The starting design is a 93-residue minibinder that lays two helices and the loop between them against a largely helical surface of its target, an OsmC family peroxiredoxin from Bacteroidota.

Target: MTKVTANNGKENYLVEIHSPSGNRIIADEPEEKGGQDKGFSPKELLASALAACTSATVRIFCNRKEWDAKNVHVEIELVEEEGKTIFNRKLQLEGNLDETQRHTLLNVANACPIHKILTHAITVETTLV

Starting binder: GPAEDRRRKRRIRRAASNLMDIMMDEFAEFNRRALERGLYDSADGREAQKLFARIFGSENDILYDAENADEAARAYRRMKRLAREFRRVARKV

Folding the sequences together gives this model.
């Protein structure tokens, strides 16, 4: 089970989020949206989850196969349309990798657990406690 | 008891790691063939990719996050079933 806790005090959009082990991040919004730009927006955090998962999954595969991926660069663009959300993912691989290896790694990116979560039906259940 | 459970879980993790090494080699070979033959976006090609993703991404995480050996064993059995299905489908590509 994955759990986080989030707390807002007095300021619009400003949220402090903790993991159970004590990791901490700040969420906010840019000033043009009424925030103070002190942290990632919620949508940026969502894109970041996919970026981090993609990067780690590709790196793990490369390390186990001893493939020379010197850098794994991931860009995520979140685009909202009527009735759907699109995550445009660009993968750049620096290193001594041939074309077959690069093609394989493109498909390894699809194996990341966040990719699976985002492409399946999601239910959000809310309770007041 | 707890020592026996930890030893059994360790044995299961070793077996899963060995299976994963084989699956990674087979997936790399599948991608090589699919690229050469232009069959990557076929129904069988897409299915093989989904099966690998379930093994490498989903079941492997469940197995290593397992709280006890029984949970790990169930994930490992699913990995083995998916690996057999992957091989069956990948041969068509």
């Amino acid at each position: 089970m994955t759990k986080v806790t989030a707390n807002n005090g007095k300021e619009n959009y400003l949220v402090e989020i903790h993991s159970p082990s004590g990791n901490r991040i700040i969420a906010d919004e840019p000033e043009e949206k009424g925030g103070q730009d002190k942290g990632f927006s919620p949508k940026e955090l969502l894109a970041s989850a996919l970026a981090a998962c993609t990067s780690a999954t590709v790196r793990i595969f490369c390390n186990r196969k001893e493939w020379d991926a010197k850098n794994v660069h991931v860009e995520i663009e979140l685009v909202e349309e009527e009735g759907k959300t699109i995550f445009n993912r660009k993968l750049q691989l620096e290193g001594n990798l041939d074309e077959t290896q690069r093609h394989t790694l493109l498909n390894v990116a699809n194996a990341c657990p966040i990719h699976k979560i985002l492409t399946h039906a999601i239910t959000v259940e809310t309770t007041l406690v | 008891g707890p020592a026996e459970d930890r030893r059994r879980k360790r044995r299961i993790r070793r077996a899963a790691s060995n299976l994963m090494d084989i699956m990674m080699d087979e997936f790399a070979e599948f991608n090589r063939r699919a690229l050469e033959r232009g069959l990557y976006d076929s129904a069988d090609g897409r299915e093989a990719q989904k099966l690998f993703a379930r093994i490498f991404g989903s079941e492997n995480d469940i197995l290593y996050d397992a709280e006890n050996a029984d949970e790990a064993a169930r994930a490992y059995r699913r990995m083995k079933r998916l690996a057999r299905e992957f091989r069956r489908v990948a041969r068509k590509v």

All structures and outcomes here are computed predictions, untested by experiment.

Binder helix 1 rests Met24 against the target's Phe61, Arg64 and Lys65, with salt bridges on either side, then runs past target Thr104 and Thr100. From the loop, binder Tyr40 leans on target His103. Helix 2 brings its Phe52 and Phe56 onto target Phe61.

## Candidate 1: position 35

L35Q likely makes the binder neither tighter nor looser than the start, by prediction. Leu35, on binder helix 1, lies against target Glu99 and His103, while glutamine keeps only His103. A fully hydrophobic side chain seems unnecessary here, but the mutation is not kept.

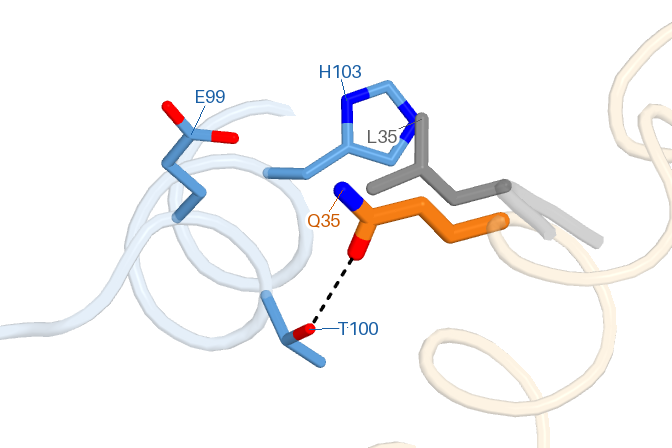
L35Q beside target Glu99, Thr100 and His103, with the old side chain gray, the new one orange and target residues blue. These views use one predicted model apiece and draw its polar contacts as dashes; the text follows the consensus of the predictions, so the two can differ.

## Candidate 2: positions 21 and 40

D21L+Y40H leaves the predicted hold on the target as it was. Binder residue 21 trades its salt bridge to target Arg64 for packing against it, and histidine replaces tyrosine against target His103. Both partners stay engaged, which may explain the tie. The starting design stays.

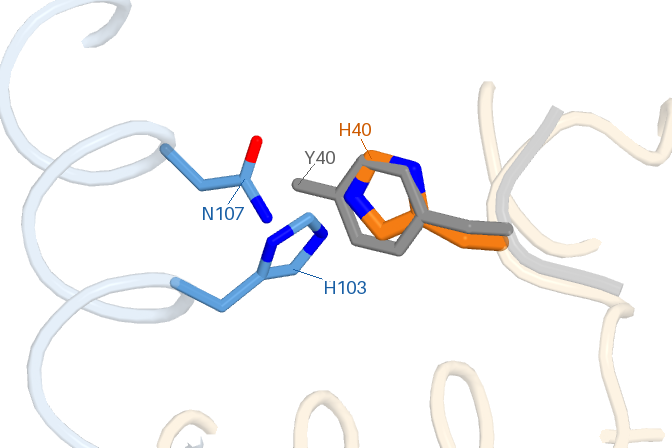
Y40H with target His103 and Asn107.

## Candidate 3: position 49

Basically, Q49K moves predicted binding nowhere. Gln49, on binder helix 2, only grazes target Asn107 and Asn110. Lysine settles against Asn107, but binder Phe27 loses target Val108, so gain and loss may cancel.

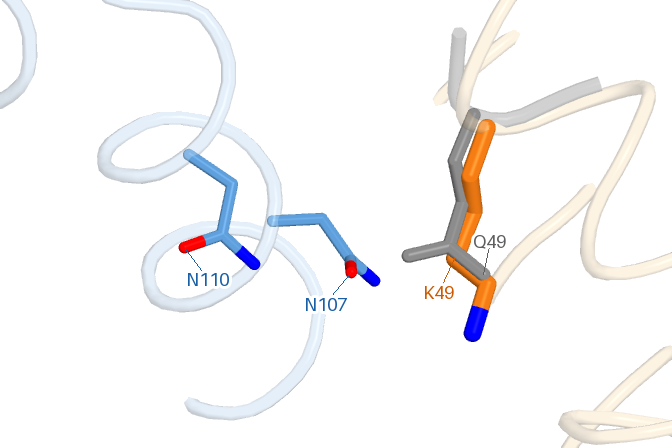
Q49K with target Asn107 and Asn110.

## Candidate 4: positions 25 and 31

D25P+N31D is predicted to make a far looser binder than the start. Binder Asp25 had paired with target Lys65, and Asn31 had touched target Thr104 and hydrogen-bonded to Asn107. The variant cannot be placed reliably, so its contacts are unknown. Proline disrupts helices and aspartate is costly to bury, so either could be responsible.

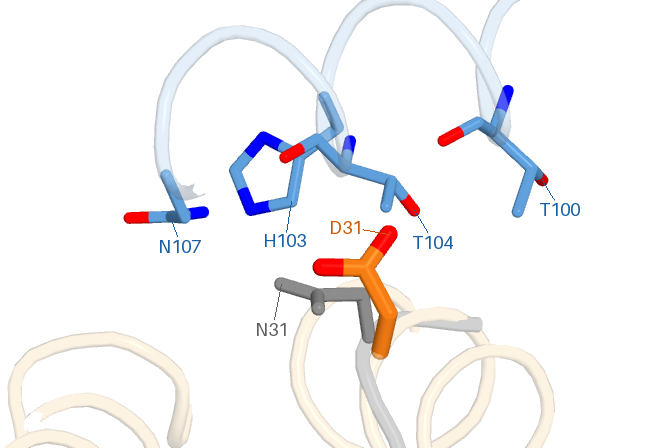
N31D, laid onto the earlier pose, with target Thr100, His103, Thr104 and Asn107.

## Candidate 5: positions 20 and 25

M20Q+D25Q leaves the modelled hold much looser than the start's. The mutations replace the methionine lying along target Arg64 and the aspartate paired with target Lys65, and no dependable pose emerges. Glutamine suits helices, so lost interactions seem likelier than a broken helix, though the two effects cannot be separated.

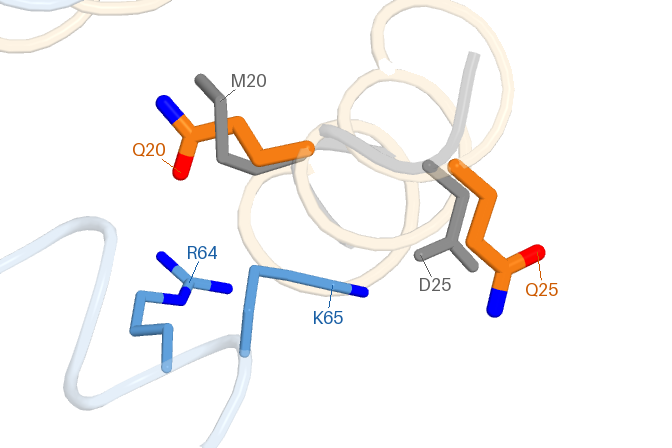
M20Q+D25Q, laid onto the earlier pose, with target Arg64 and Lys65.

## Candidate 6: position 56

F56M pushes predicted binding upward. On binder helix 2, phenylalanine touched target Thr57 and Phe61, whereas methionine keeps Phe61 and reaches Val108 and Ala111. A flexible chain probably follows this hydrophobic patch better than a rigid ring. Among other shifts, binder Glu59 gains a salt bridge to target Arg64, while binder Phe27 loses Val108. This becomes the best design so far, and F56M is carried forward.

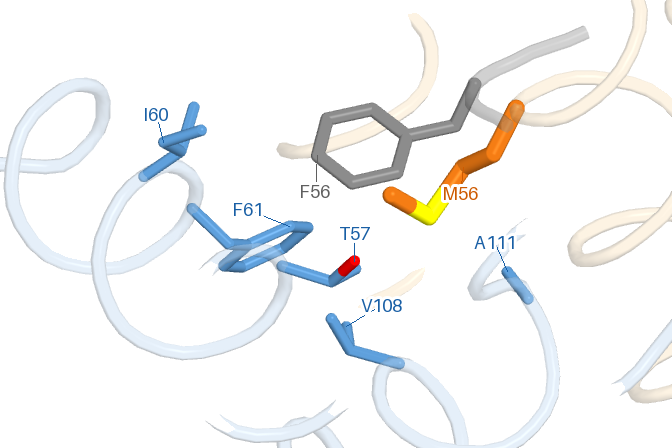
F56M with target Thr57, Ile60, Phe61, Val108 and Ala111.

## Candidate 7: position 17

S17G is expected to bind neither more tightly nor more loosely than the best design so far. In that design, binder Ser17 meets target Arg64 through a backbone hydrogen bond. Glycine preserves it, so the serine side chain appears dispensable.

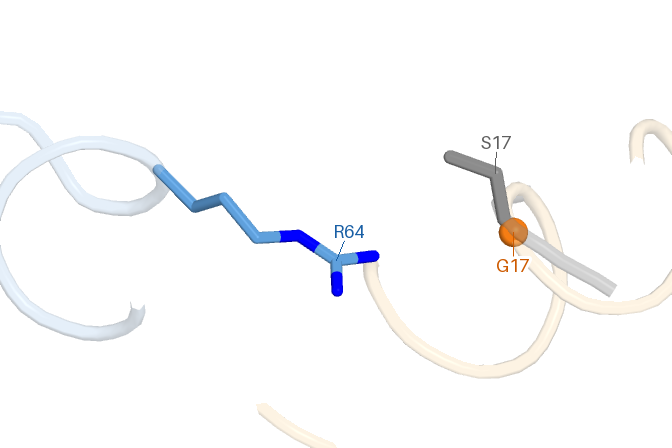
S17G with target Arg64.

## Candidate 8: position 27

F27E loosens the computed hold relative to the best design so far. The ring on binder helix 1 covered target Thr104 and Asn107, while glutamate touches only Thr104, adding a hydrogen bond to it. That bond probably cannot repay the lost packing and the cost of drawing a charge out of water. Binder Ala28 also leaves target Trp67.

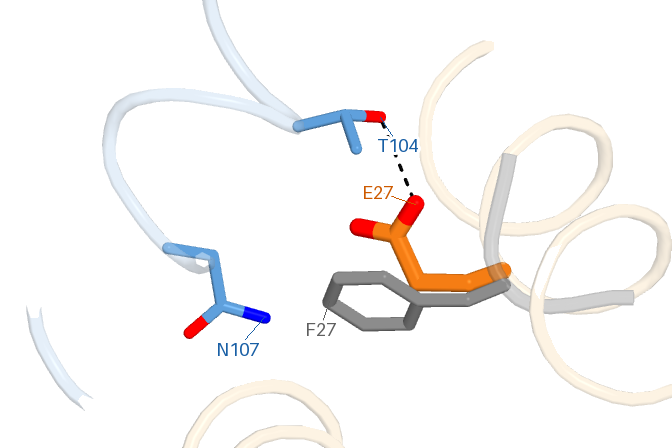
F27E with target Thr104 and Asn107.

## Candidate 9: positions 35 and 53

In effect, L35F+A53E pushes predicted binding neither way. Binder Phe35 rests on target His103 as leucine did, and Glu53 adds target Asn110 to alanine's contact with Ala111. Binder Tyr40 loses its hydrogen bond to the His103 backbone, perhaps offsetting any gain. Neither mutation is kept.

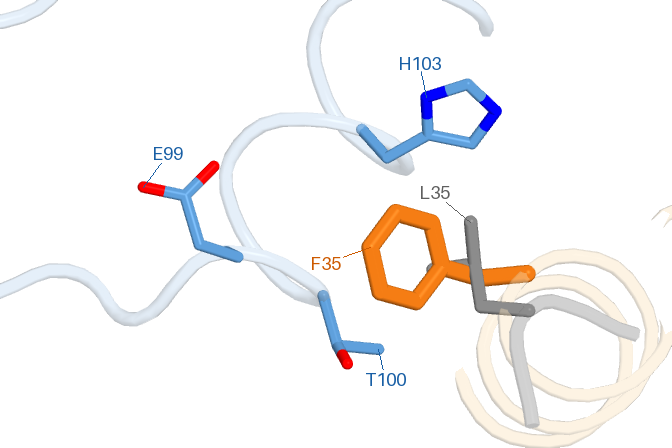
L35F with target Glu99, Thr100 and His103.

## Candidate 10: position 25

D25Y makes a much looser predicted binder than the best design so far. The salt bridge to target Lys65 disappears, and tyrosine finds no lasting partner. Along the same helix, binder Met20 and Met24 lose target Arg64, and Ala28 loses target Trp67. This single mutation suggests that the charge pair anchors that stretch of helix 1.

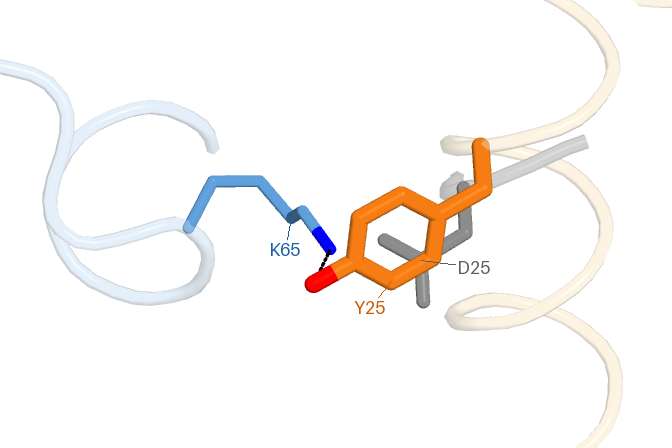
D25Y with target Lys65.

## Candidate 11: threonine at 32

R32T leaves the predicted hold looser than in the best design so far. Binder Arg32 lies against target Thr100, and threonine offers a hydrogen bond instead, while binder Ala28 parts from target Trp67. Arginine's long side chain apparently provides more than that bond does.

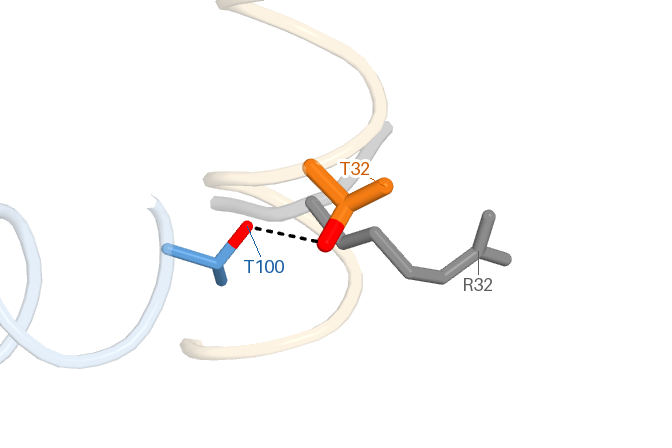
R32T with target Thr100.

## Candidate 12: serine at 32

R32S pushes computed binding downward from the best design so far. Serine scarcely reaches target Thr100, where arginine had packed. Both short replacements suggest that reach matters, although both also remove a positive charge.

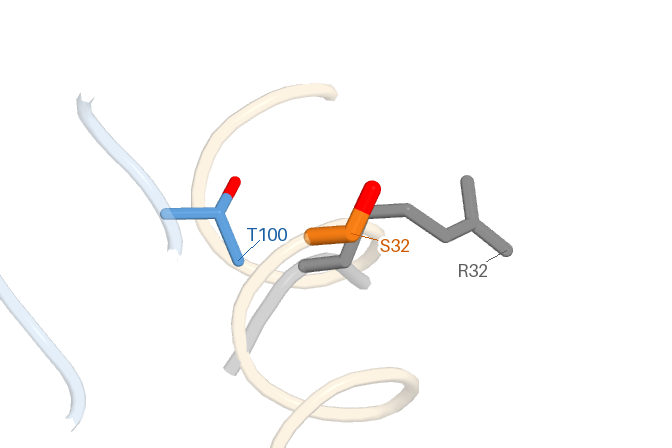
R32S with target Thr100.

## Candidate 13: position 59

E59Y is predicted to bind about as tightly as the best design so far. The salt bridge from binder helix 2 to target Arg64 becomes a hydrogen bond, and binder Ser17 adds another to that arginine. A neutral polar partner seems sufficient, but Glu59 stays.

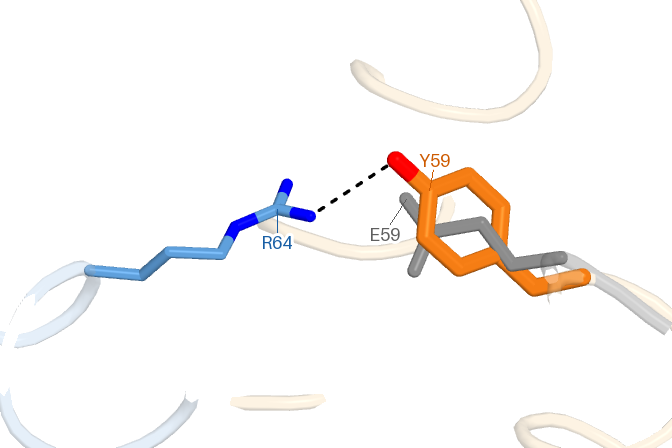
E59Y with target Arg64.

## Candidate 14: positions 31 and 53

N31V+A53I leaves the modelled hold far tighter than in the best design so far. Binder residue 31 gives up a hydrogen bond to target Thr104 and packs against Thr100, whose methyl group could suit valine. On helix 2, isoleucine spans target Asn110 and Ala111, where alanine met only Ala111. Binder Leu35 also regains target Glu99, and Gln49 hydrogen-bonds to target Asn107. Fuller nonpolar packing is a plausible cause, though this candidate alone cannot divide the credit. Both mutations are carried forward.

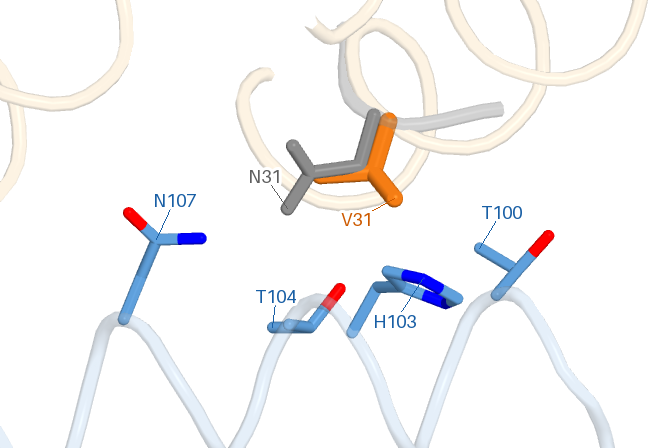
N31V with target Thr100, His103, Thr104 and Asn107.

## Candidate 15: positions 49 and 52

Q49D+F52Y drives predicted binding far below the best design so far. Binder Asp49 keeps glutamine's packing and hydrogen bond with target Asn107, but binder Tyr40 loses its own bond there. Tyr52 only brushes target Phe61, against which phenylalanine had packed. The hydroxyl may fit a hydrophobic contact poorly, or the new charge may be unwelcome.

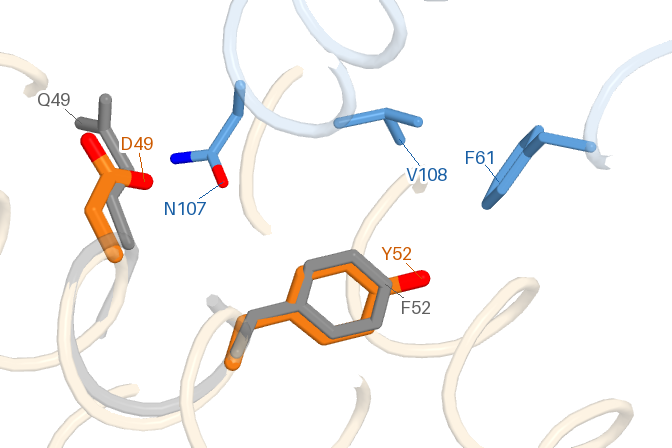
Q49D+F52Y with target Phe61, Asn107 and Val108.

## Candidate 16: position 31

V31N is expected to make the binder far looser than the best design so far. Asparagine recovers its hydrogen bond to target Thr104 but abandons Thr100. Binder Leu35 loses target Glu99, and Gln49 loses its bond to target Asn107. Because Ile53 remains, this reversal isolates a large contribution from Val31, probably through nonpolar fit.

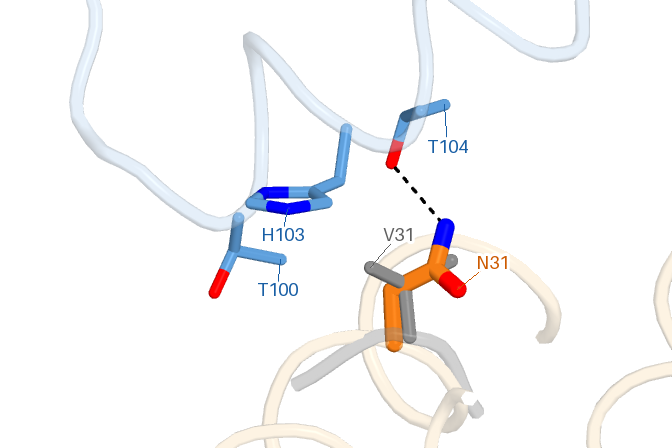
V31N with target Thr100, His103 and Thr104.

## Candidate 17: alanine at 31, leucine at 53

V31A+I53L leaves the computed hold looser than in the best design so far. Alanine hardly reaches target Thr100, while leucine keeps isoleucine's partners and adds target Asn107, around which the hydrogen bonds rearrange. Lost valine packing would fit the result, but leucine may also contribute.

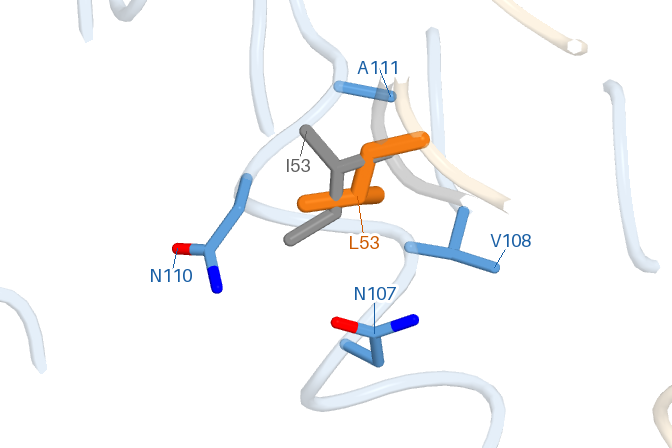
I53L with target Asn107, Val108, Asn110 and Ala111.

## Candidate 18: positions 24 and 31

Basically, M24Y+V31Y sends predicted binding steeply downward from the best design so far. Binder Met24 had nestled among target Phe61, Arg64 and Lys65, and Val31 against target Thr100. Either ring may be too bulky, but with no trustworthy pose there are no contacts to settle it.

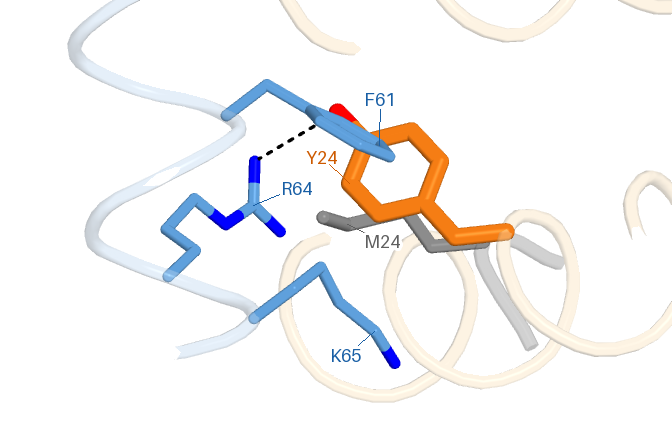
M24Y, laid onto the earlier pose, with target Phe61, Arg64 and Lys65.

## What this target wants

The best design overall is candidate 14, carrying F56M+N31V+A53I, with predicted binding far better than the start's and a confidently modelled interface.

Final binder: GPAEDRRRKRRIRRAASNLMDIMMDEFAEFVRRALERGLYDSADGREAQKLFIRIMGSENDILYDAENADEAARAYRRMKRLAREFRRVARKV

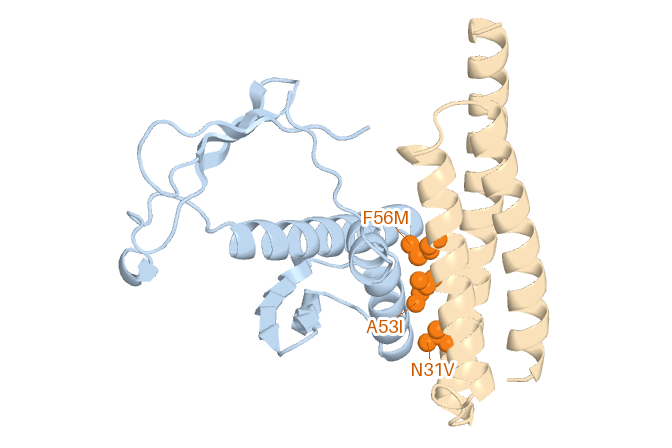
The final complex, with the target pale blue, the binder pale orange and side chains that differ from the start as orange spheres.

On binder helix 1, the predictions favor aspartate at 25 to pair with target Lys65, a hydrophobic ring at 27 over target Thr104 and Asn107, and both a compact, branched valine at 31 and a long arginine at 32 against target Thr100. On helix 2, they favor flexible methionine at 56 for the target's Phe61, Val108 and Ala111. The binder's nonpolar Met20, Met24, Phe52 and Ile53 also look worth keeping, though they were changed only in pairs.

Binder positions 17, 21, 35, 40 and 59 tolerate the replacements tried, as 49 does lysine. The predictions argue against removing the acid at 25, placing one at 27, shortening 32 or returning asparagine to 31. At those last three positions, trading packing for a hydrogen bond to a target threonine consistently weakens predicted binding.